# Fitting a helical minibinder to a PadR family regulator

The target, a PadR family transcriptional regulator from Bacteroidota, posed a problem of mixed chemistry. Its helices, strands and loops placed aromatic and aliphatic groups beside charges of both signs. A partner had to cover nonpolar surface without stranding polar groups away from water.

Target sequence: MDKEYISNWTSQLKKGVLPYIILKLLNNEAYYGYELIKEIKNVLNTGVTDGTLYPILNRMHKDGLLRFEWVEQGSGIPRKYYYLTDSGKDTLVSMSDVWSVLSRSIKQI

Starting minibinder, 90 residues: MSEEEKEEKEELEEEAKEEIKELGKLFKEFEESGMDPKLLEELEEALIEAVYDVKFFDELDPEDLKQILKNLKKYIKFFKKKLKKKKEEQ

Predicted complex (target, then binder):
Amino acid sequence: MDKEYISNWTSQLKKGVLPYIILKLLNNEAYYGYELIKEIKNVLNTGVTDGTLYPILNRMHKDGLLRFEWVEQGSGIPRKYYYLTDSGKDTLVSMSDVWSVLSRSIKQI
Amino acid sequence: MSEEEKEEKEELEEEAKEEIKELGKLFKEFEESGMDPKLLEELEEALIEAVYDVKFFDELDPEDLKQILKNLKKYIKFFKKKLKKKKEEQ
């Protein structure tokens, strides 16, 4: 099996589903960017770079799916926290429906 | 976008680039000062975040840019305070 083919396919797949993963994570609680990187690594059992994550977060914010604010923690470090908007919640529902249909369709082949 | 809005946006971008240089200097000073590794990591994360905020500056409204610039200055003030406190402890 060509490991390069699978690696490339997996990379493309992850980039396609990252917005969906981000919405699901933010539906549970707010995160700052570094926490998102760590949590996505936990979920996917592989990493995501800042060079991949931050452009996606910025696009999602521009599209109205996320908002952010700086929150000072008890540690004293202010952090840029991302929150799911109402539009983001609606989009998450739609993405979940699309994912369910796709998953079921593939399974029935 | 109006000519006034375009000119304002360019001024905000230029100012943000200057603040990024300052944050980079703070990162280097943190490394040289022997700051706690966890705090150095947090500054590095802040620097990376700021770089991407500025990289996408052109895609934002001037009001969003003003807010990002304001918060970037808050980062710099915060980390400068931490550096000053560390040097006073030495």

The binder faced the target with its second and third helices. Each mutant carried one edit to the baseline, the best design up to that point. All structures and binding effects described here were computed, and however reasonable they look, none was measured.

## Tyr75 to Ile

Tyr75, in the binder's third helix, rested against Pro78 in a target loop. With isoleucine there, the mutant was predicted to bind far more tightly and became the baseline. Ile75 still touched Pro78, while binder Glu59 gained a salt bridge to target Arg59. A compact, branched side chain may have suited the loop better, although the contacts did not explain so large a gain.

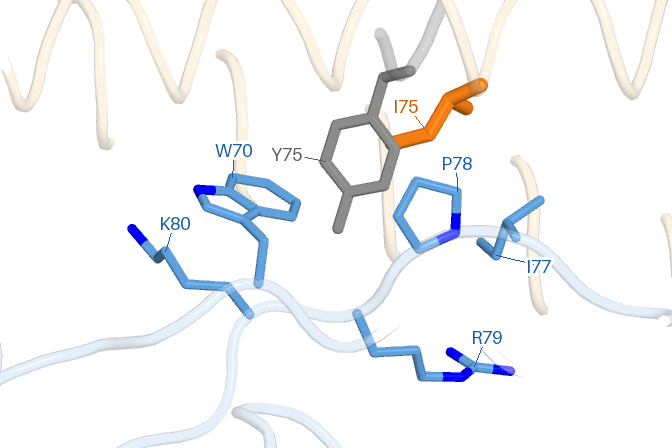
Tyr75 to Ile near target Trp70, Ile77 and Pro78, with the old side chain gray, the new one orange and target residues blue. Here and below, any dashes link polar atoms that lie close in one sampled model; some don't hold up in repeat predictions, and the text doesn't count them.

## Glu59 to Leu

Glu59, in the binder's second helix, paired with target Arg59 and touched Lys62. Changing it to leucine was predicted to be neutral. Leu59 lay against target Asn58, Arg59 and Lys62, so nonpolar contact may have offset the lost ion pair.

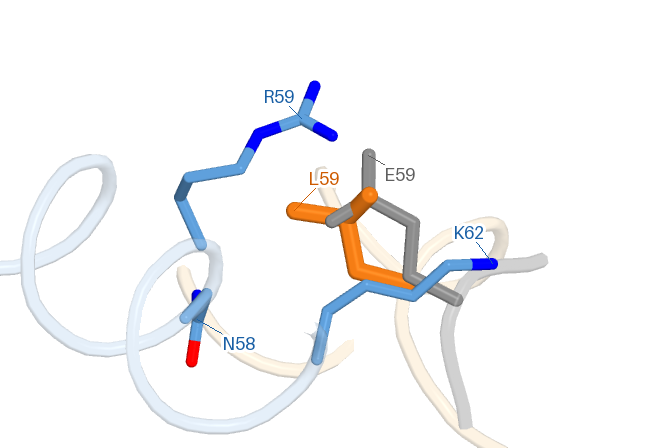
Glu59 to Leu, with target Asn58, Arg59 and Lys62.

## Glu45 to Pro

Binder Glu45, also in the second helix, leaned on target Tyr34 and formed a salt bridge with Arg79. Proline was predicted to destabilize the complex severely. It still touched Tyr34, but the bridge vanished, as did binder Glu41's hydrogen bond to Tyr34. Proline lacks both a charge and a backbone amide hydrogen, so it probably cost helix stability as well as the ion pair.

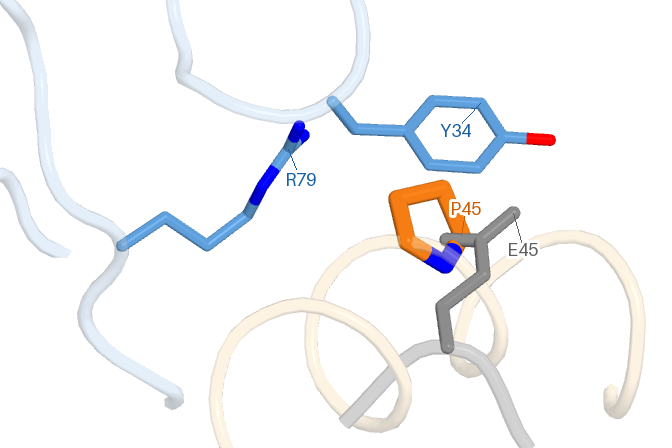
Glu45 to Pro, with target Tyr34 and Arg79 and the old binder overlaid on the new pose.

## Phe79 to Asn

In the third helix, binder Phe79 covered Ile77 of the target loop. The asparagine mutant was a much poorer predicted binder. Asn79 hardly reached Ile77, suggesting that a small polar amide could not replace the ring's broad hydrophobic surface.

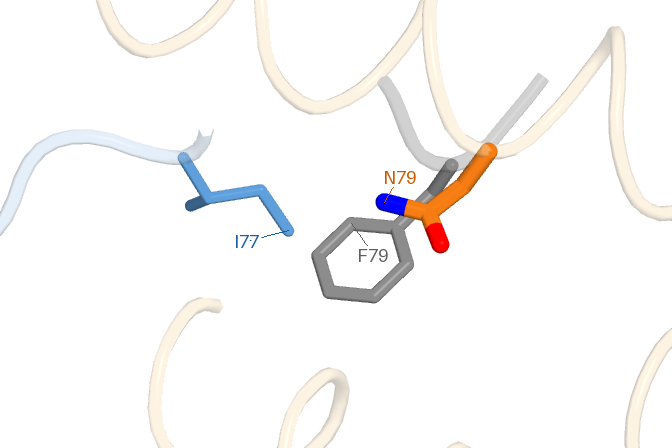
Phe79 to Asn, with target Ile77.

## Lys74 to Glu

Binder Lys74, in the same helix, paired with target Glu72 and touched Pro78. Reversing its charge left predicted binding about the same. Glu74 sat near the like-charged Glu72, while binder Ile75 gained contact with target Ile77. Water may have screened the repulsion, and the original bridge apparently contributed little.

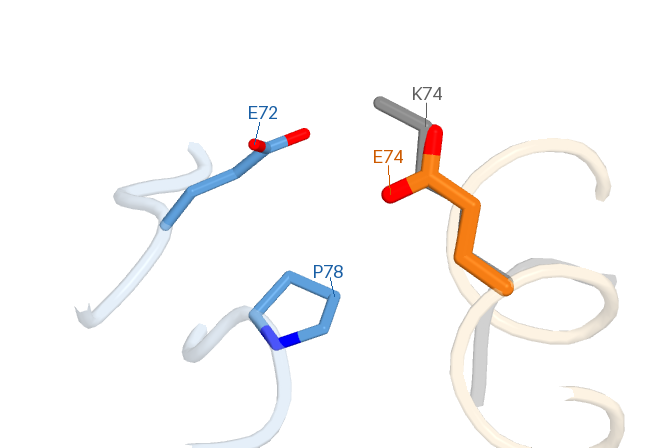
Lys74 to Glu, with target Glu72 and Pro78.

## Asp53 to Tyr

From the second helix, binder Asp53 formed a salt bridge with Lys80 on a target strand. Tyrosine was predicted to be strongly deleterious. The mutant could not be placed reliably on the target, leaving its contacts unknown. Lost charge, added bulk or both could have been responsible.

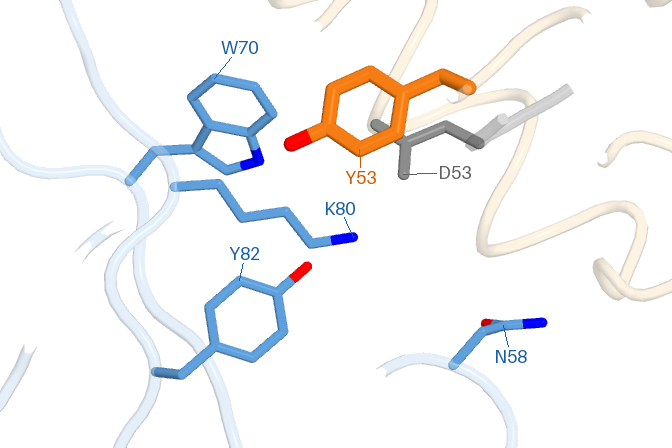
Asp53 to Tyr, with target Asn58, Trp70, Lys80 and Tyr82.

## Tyr52 to Lys

The neighboring binder residue, Tyr52, lay across Asp50, Gly51, Tyr54 and Pro55 of a target helix. With lysine in its place, the design was predicted to bind more weakly. Lys52 formed a salt bridge with Asp50 and still touched Tyr54, but lost Gly51 and Pro55. The ion pair apparently could not compensate for a flat ring covering the helix surface.

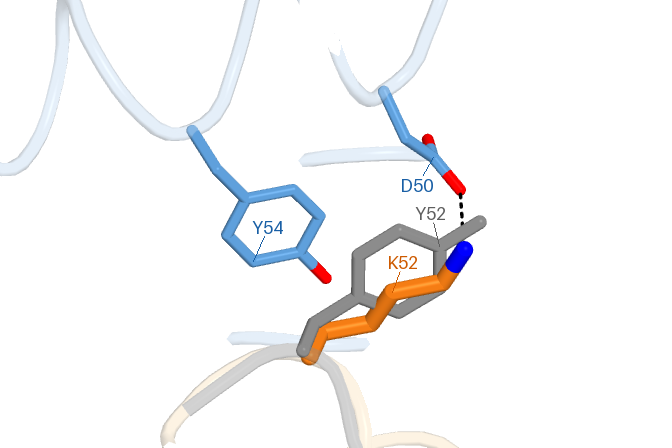
Tyr52 to Lys, with target Asp50 and Tyr54 and the old binder overlaid on the new pose.

## Glu41 to Tyr

Binder Glu41, early in the second helix, was hydrogen-bonded to target Tyr34. Substituting tyrosine was predicted to leave the complex about as stable. Tyr41 found no lasting partner, while binder Glu49 gained contact with Tyr34 and a hydrogen bond to target Tyr54. The original bond seemed dispensable or readily replaced.

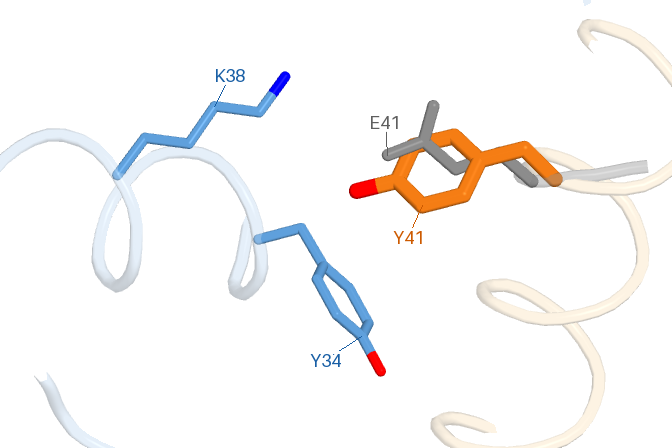
Glu41 to Tyr, with target Tyr34 and Lys38.

## Phe78 to Gly

Phe78, in the binder's third helix, sat against Gly76 and Ile77 of the target loop. Removing its side chain was predicted to be neutral. Gly78 only grazed Ile77, but binder Ile75 and Lys82 now touched that residue and may have made up for the missing ring.

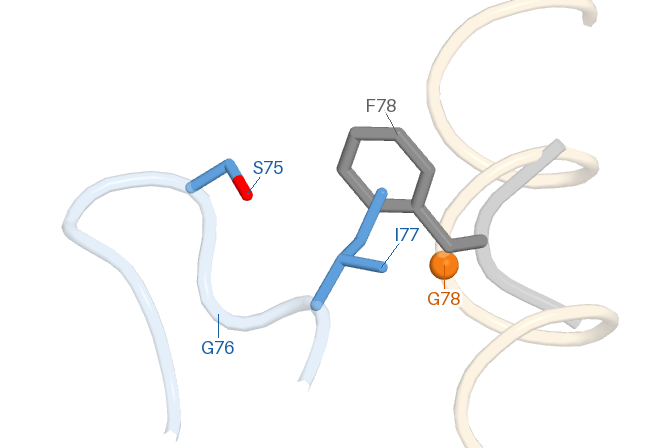
Phe78 to Gly, with target Ser75, Gly76 and Ile77.

## Leu60 to Ile

Leu60, in the loop between the binder's second and third helices, brushed target His61 and Phe68. The isoleucine mutant was neither a better nor a poorer predicted binder. Ile60 made no persistent target contact, though binder Ile68 reached Phe68. There had probably been little interaction to lose.

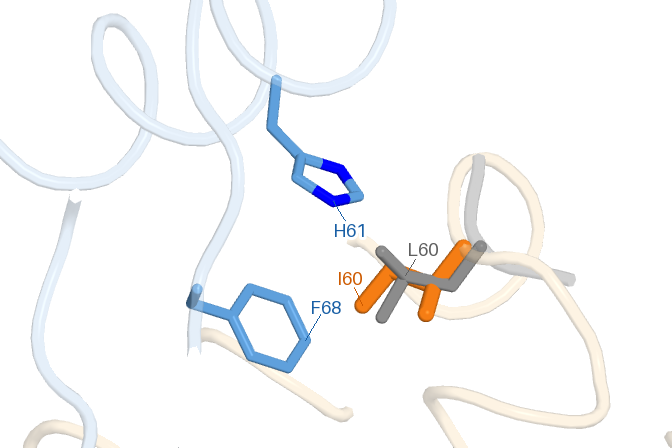
Leu60 to Ile, with target His61 and Phe68.

## Tyr52 to Phe

This edit removed only the hydroxyl from binder Tyr52, which spanned target Asp50, Gly51, Tyr54 and Pro55. The mutant was predicted to bind about as tightly as the baseline. Phe52 kept the same partners. Together with the lysine result, this suggested that the ring mattered and the hydroxyl did not.

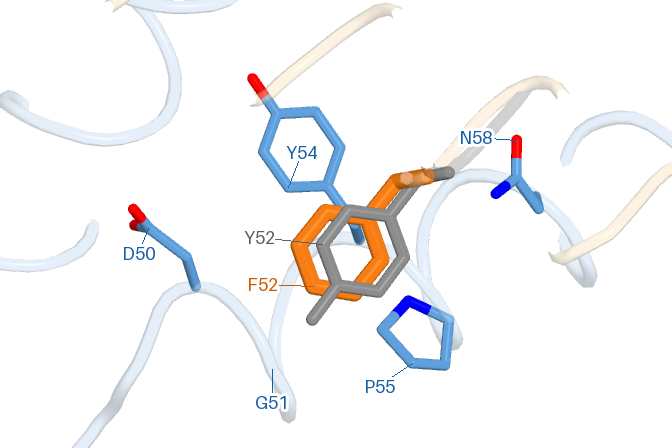
Tyr52 to Phe, with target Asp50, Gly51, Tyr54, Pro55 and Asn58.

## Asn71 to Gln

In the third helix, binder Asn71 nestled against target Trp70 and Pro78. Lengthening it to glutamine was predicted to destabilize the complex. Gln71 kept both partners, but binder Ile48 lost target Asp50 and binder Tyr52 lost target Pro55. The extra methylene may have nudged the binder and loosened its second helix from the target.

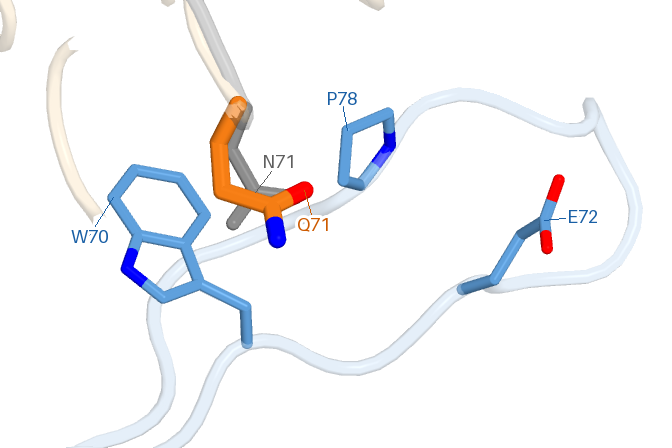
Asn71 to Gln, with target Trp70, Glu72 and Pro78.

## Glu42 to Ile

Binder Glu42, in the second helix, formed a salt bridge with target Arg79. Isoleucine made the design a poorer predicted binder. Ile42 touched target Ile77 and Arg79 but could not balance the arginine's charge, which probably outweighed the added nonpolar contact.

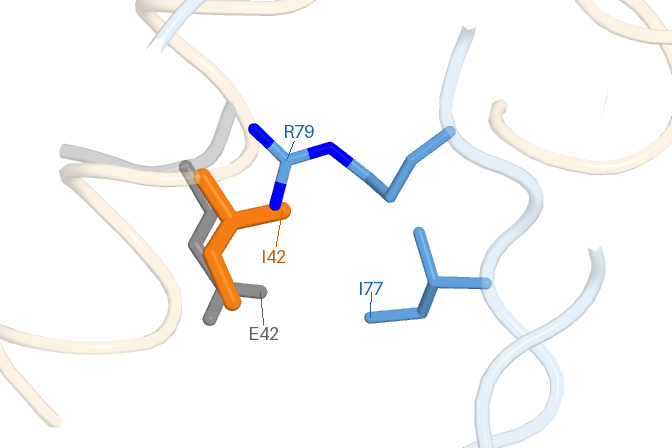
Glu42 to Ile, with target Ile77 and Arg79.

## Asp64 to Glu

Asp64, near the start of the binder's third helix, touched Phe68 on a target strand. Glutamate was predicted to be beneficial, and this mutant, which also carried Ile75, became the baseline. Glu64 retained Phe68 and formed a hydrogen bond to target His61, probably thanks to its longer reach. Elsewhere, binder Glu49 and Glu59 gained hydrogen bonds to target Tyr54 and Asn58, respectively, while some other contacts lapsed.

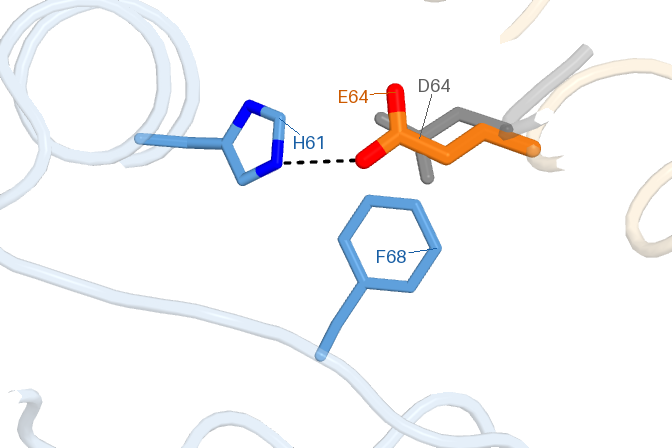
Asp64 to Glu, with target His61 and Phe68.

## Phe78 to Tyr

Binder Phe78 still lay against target Gly76 and Ile77. Adding a hydroxyl was predicted to neither stabilize nor destabilize the complex. Tyr78 kept the same partners. Since glycine had also been tolerated, this position appeared to place few demands on its side chain.

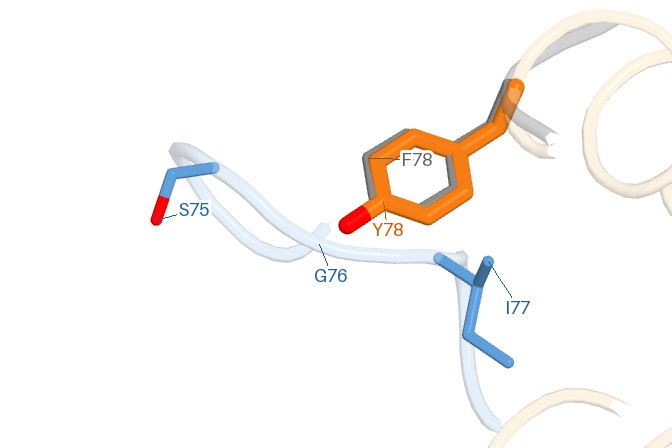
Phe78 to Tyr, with target Ser75, Gly76 and Ile77.

## Glu59 to Leu alongside Glu64

In the new baseline, binder Glu59 was hydrogen-bonded to target Asn58 and paired with Lys62. Leucine was again predicted to be neutral. Leu59 touched only Lys62, which suggested that the glutamate's polar contacts had offered little net benefit.

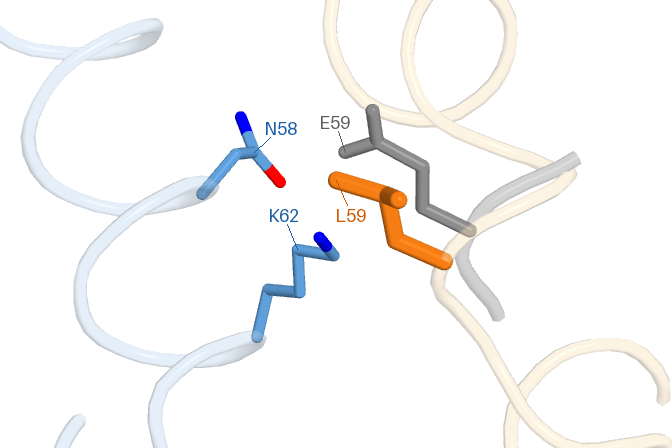
Glu59 to Leu, with target Asn58 and Lys62.

## The final design

The best design combined Tyr75 to Ile with Asp64 to Glu. It had a confidently modelled interface and was predicted to bind far more tightly than the starting design.

Final sequence: MSEEEKEEKEELEEEAKEEIKELGKLFKEFEESGMDPKLLEELEEALIEAVYDVKFFDELDPEELKQILKNLKKIIKFFKKKLKKKKEEQ

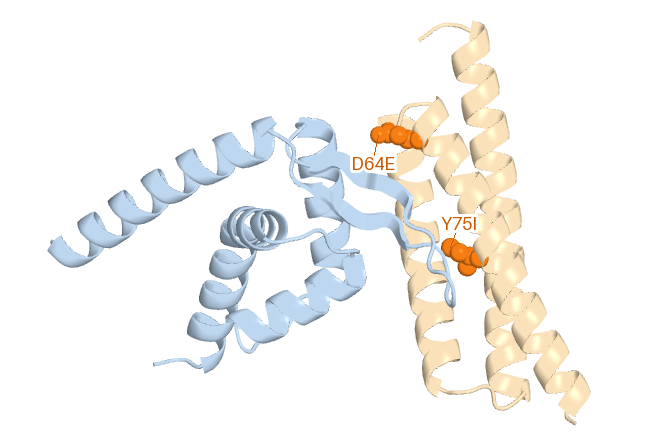
The whole final complex, with the target pale blue, the binder pale orange and the side chains that differ from the start as orange spheres.

## What the predictions favored

Along the binder's second helix, the predictions favored an aromatic ring at position 52, either tyrosine or phenylalanine, over the target's Asp50 to Pro55 stretch. They also favored acids facing the target's basic strand: Glu42 and Glu45 toward Arg79, and Asp53 toward Lys80. The proline and tyrosine edits at 45 and 53 changed more than charge, so the case for acids there was indirect. Binder Ile48, Glu49 and Phe56 also lined the interface but were never varied.

Along the third helix, the preferred side chains were a compact hydrophobic isoleucine at 75 and a large hydrophobic ring at 79, together covering target Ile77 and Pro78. Position 71 favored the shorter amide beside target Trp70, whereas position 64 favored the longer acid, which reached target His61.

Binder positions 41, 59, 60, 74 and 78 tolerated the substitutions tried, so a visible contact was no guarantee of a contribution to predicted affinity. The changes to avoid were proline within the second helix, loss of the acids facing target Arg79 and Lys80, extra length at 71, and polar replacements for the rings at 52 and 79.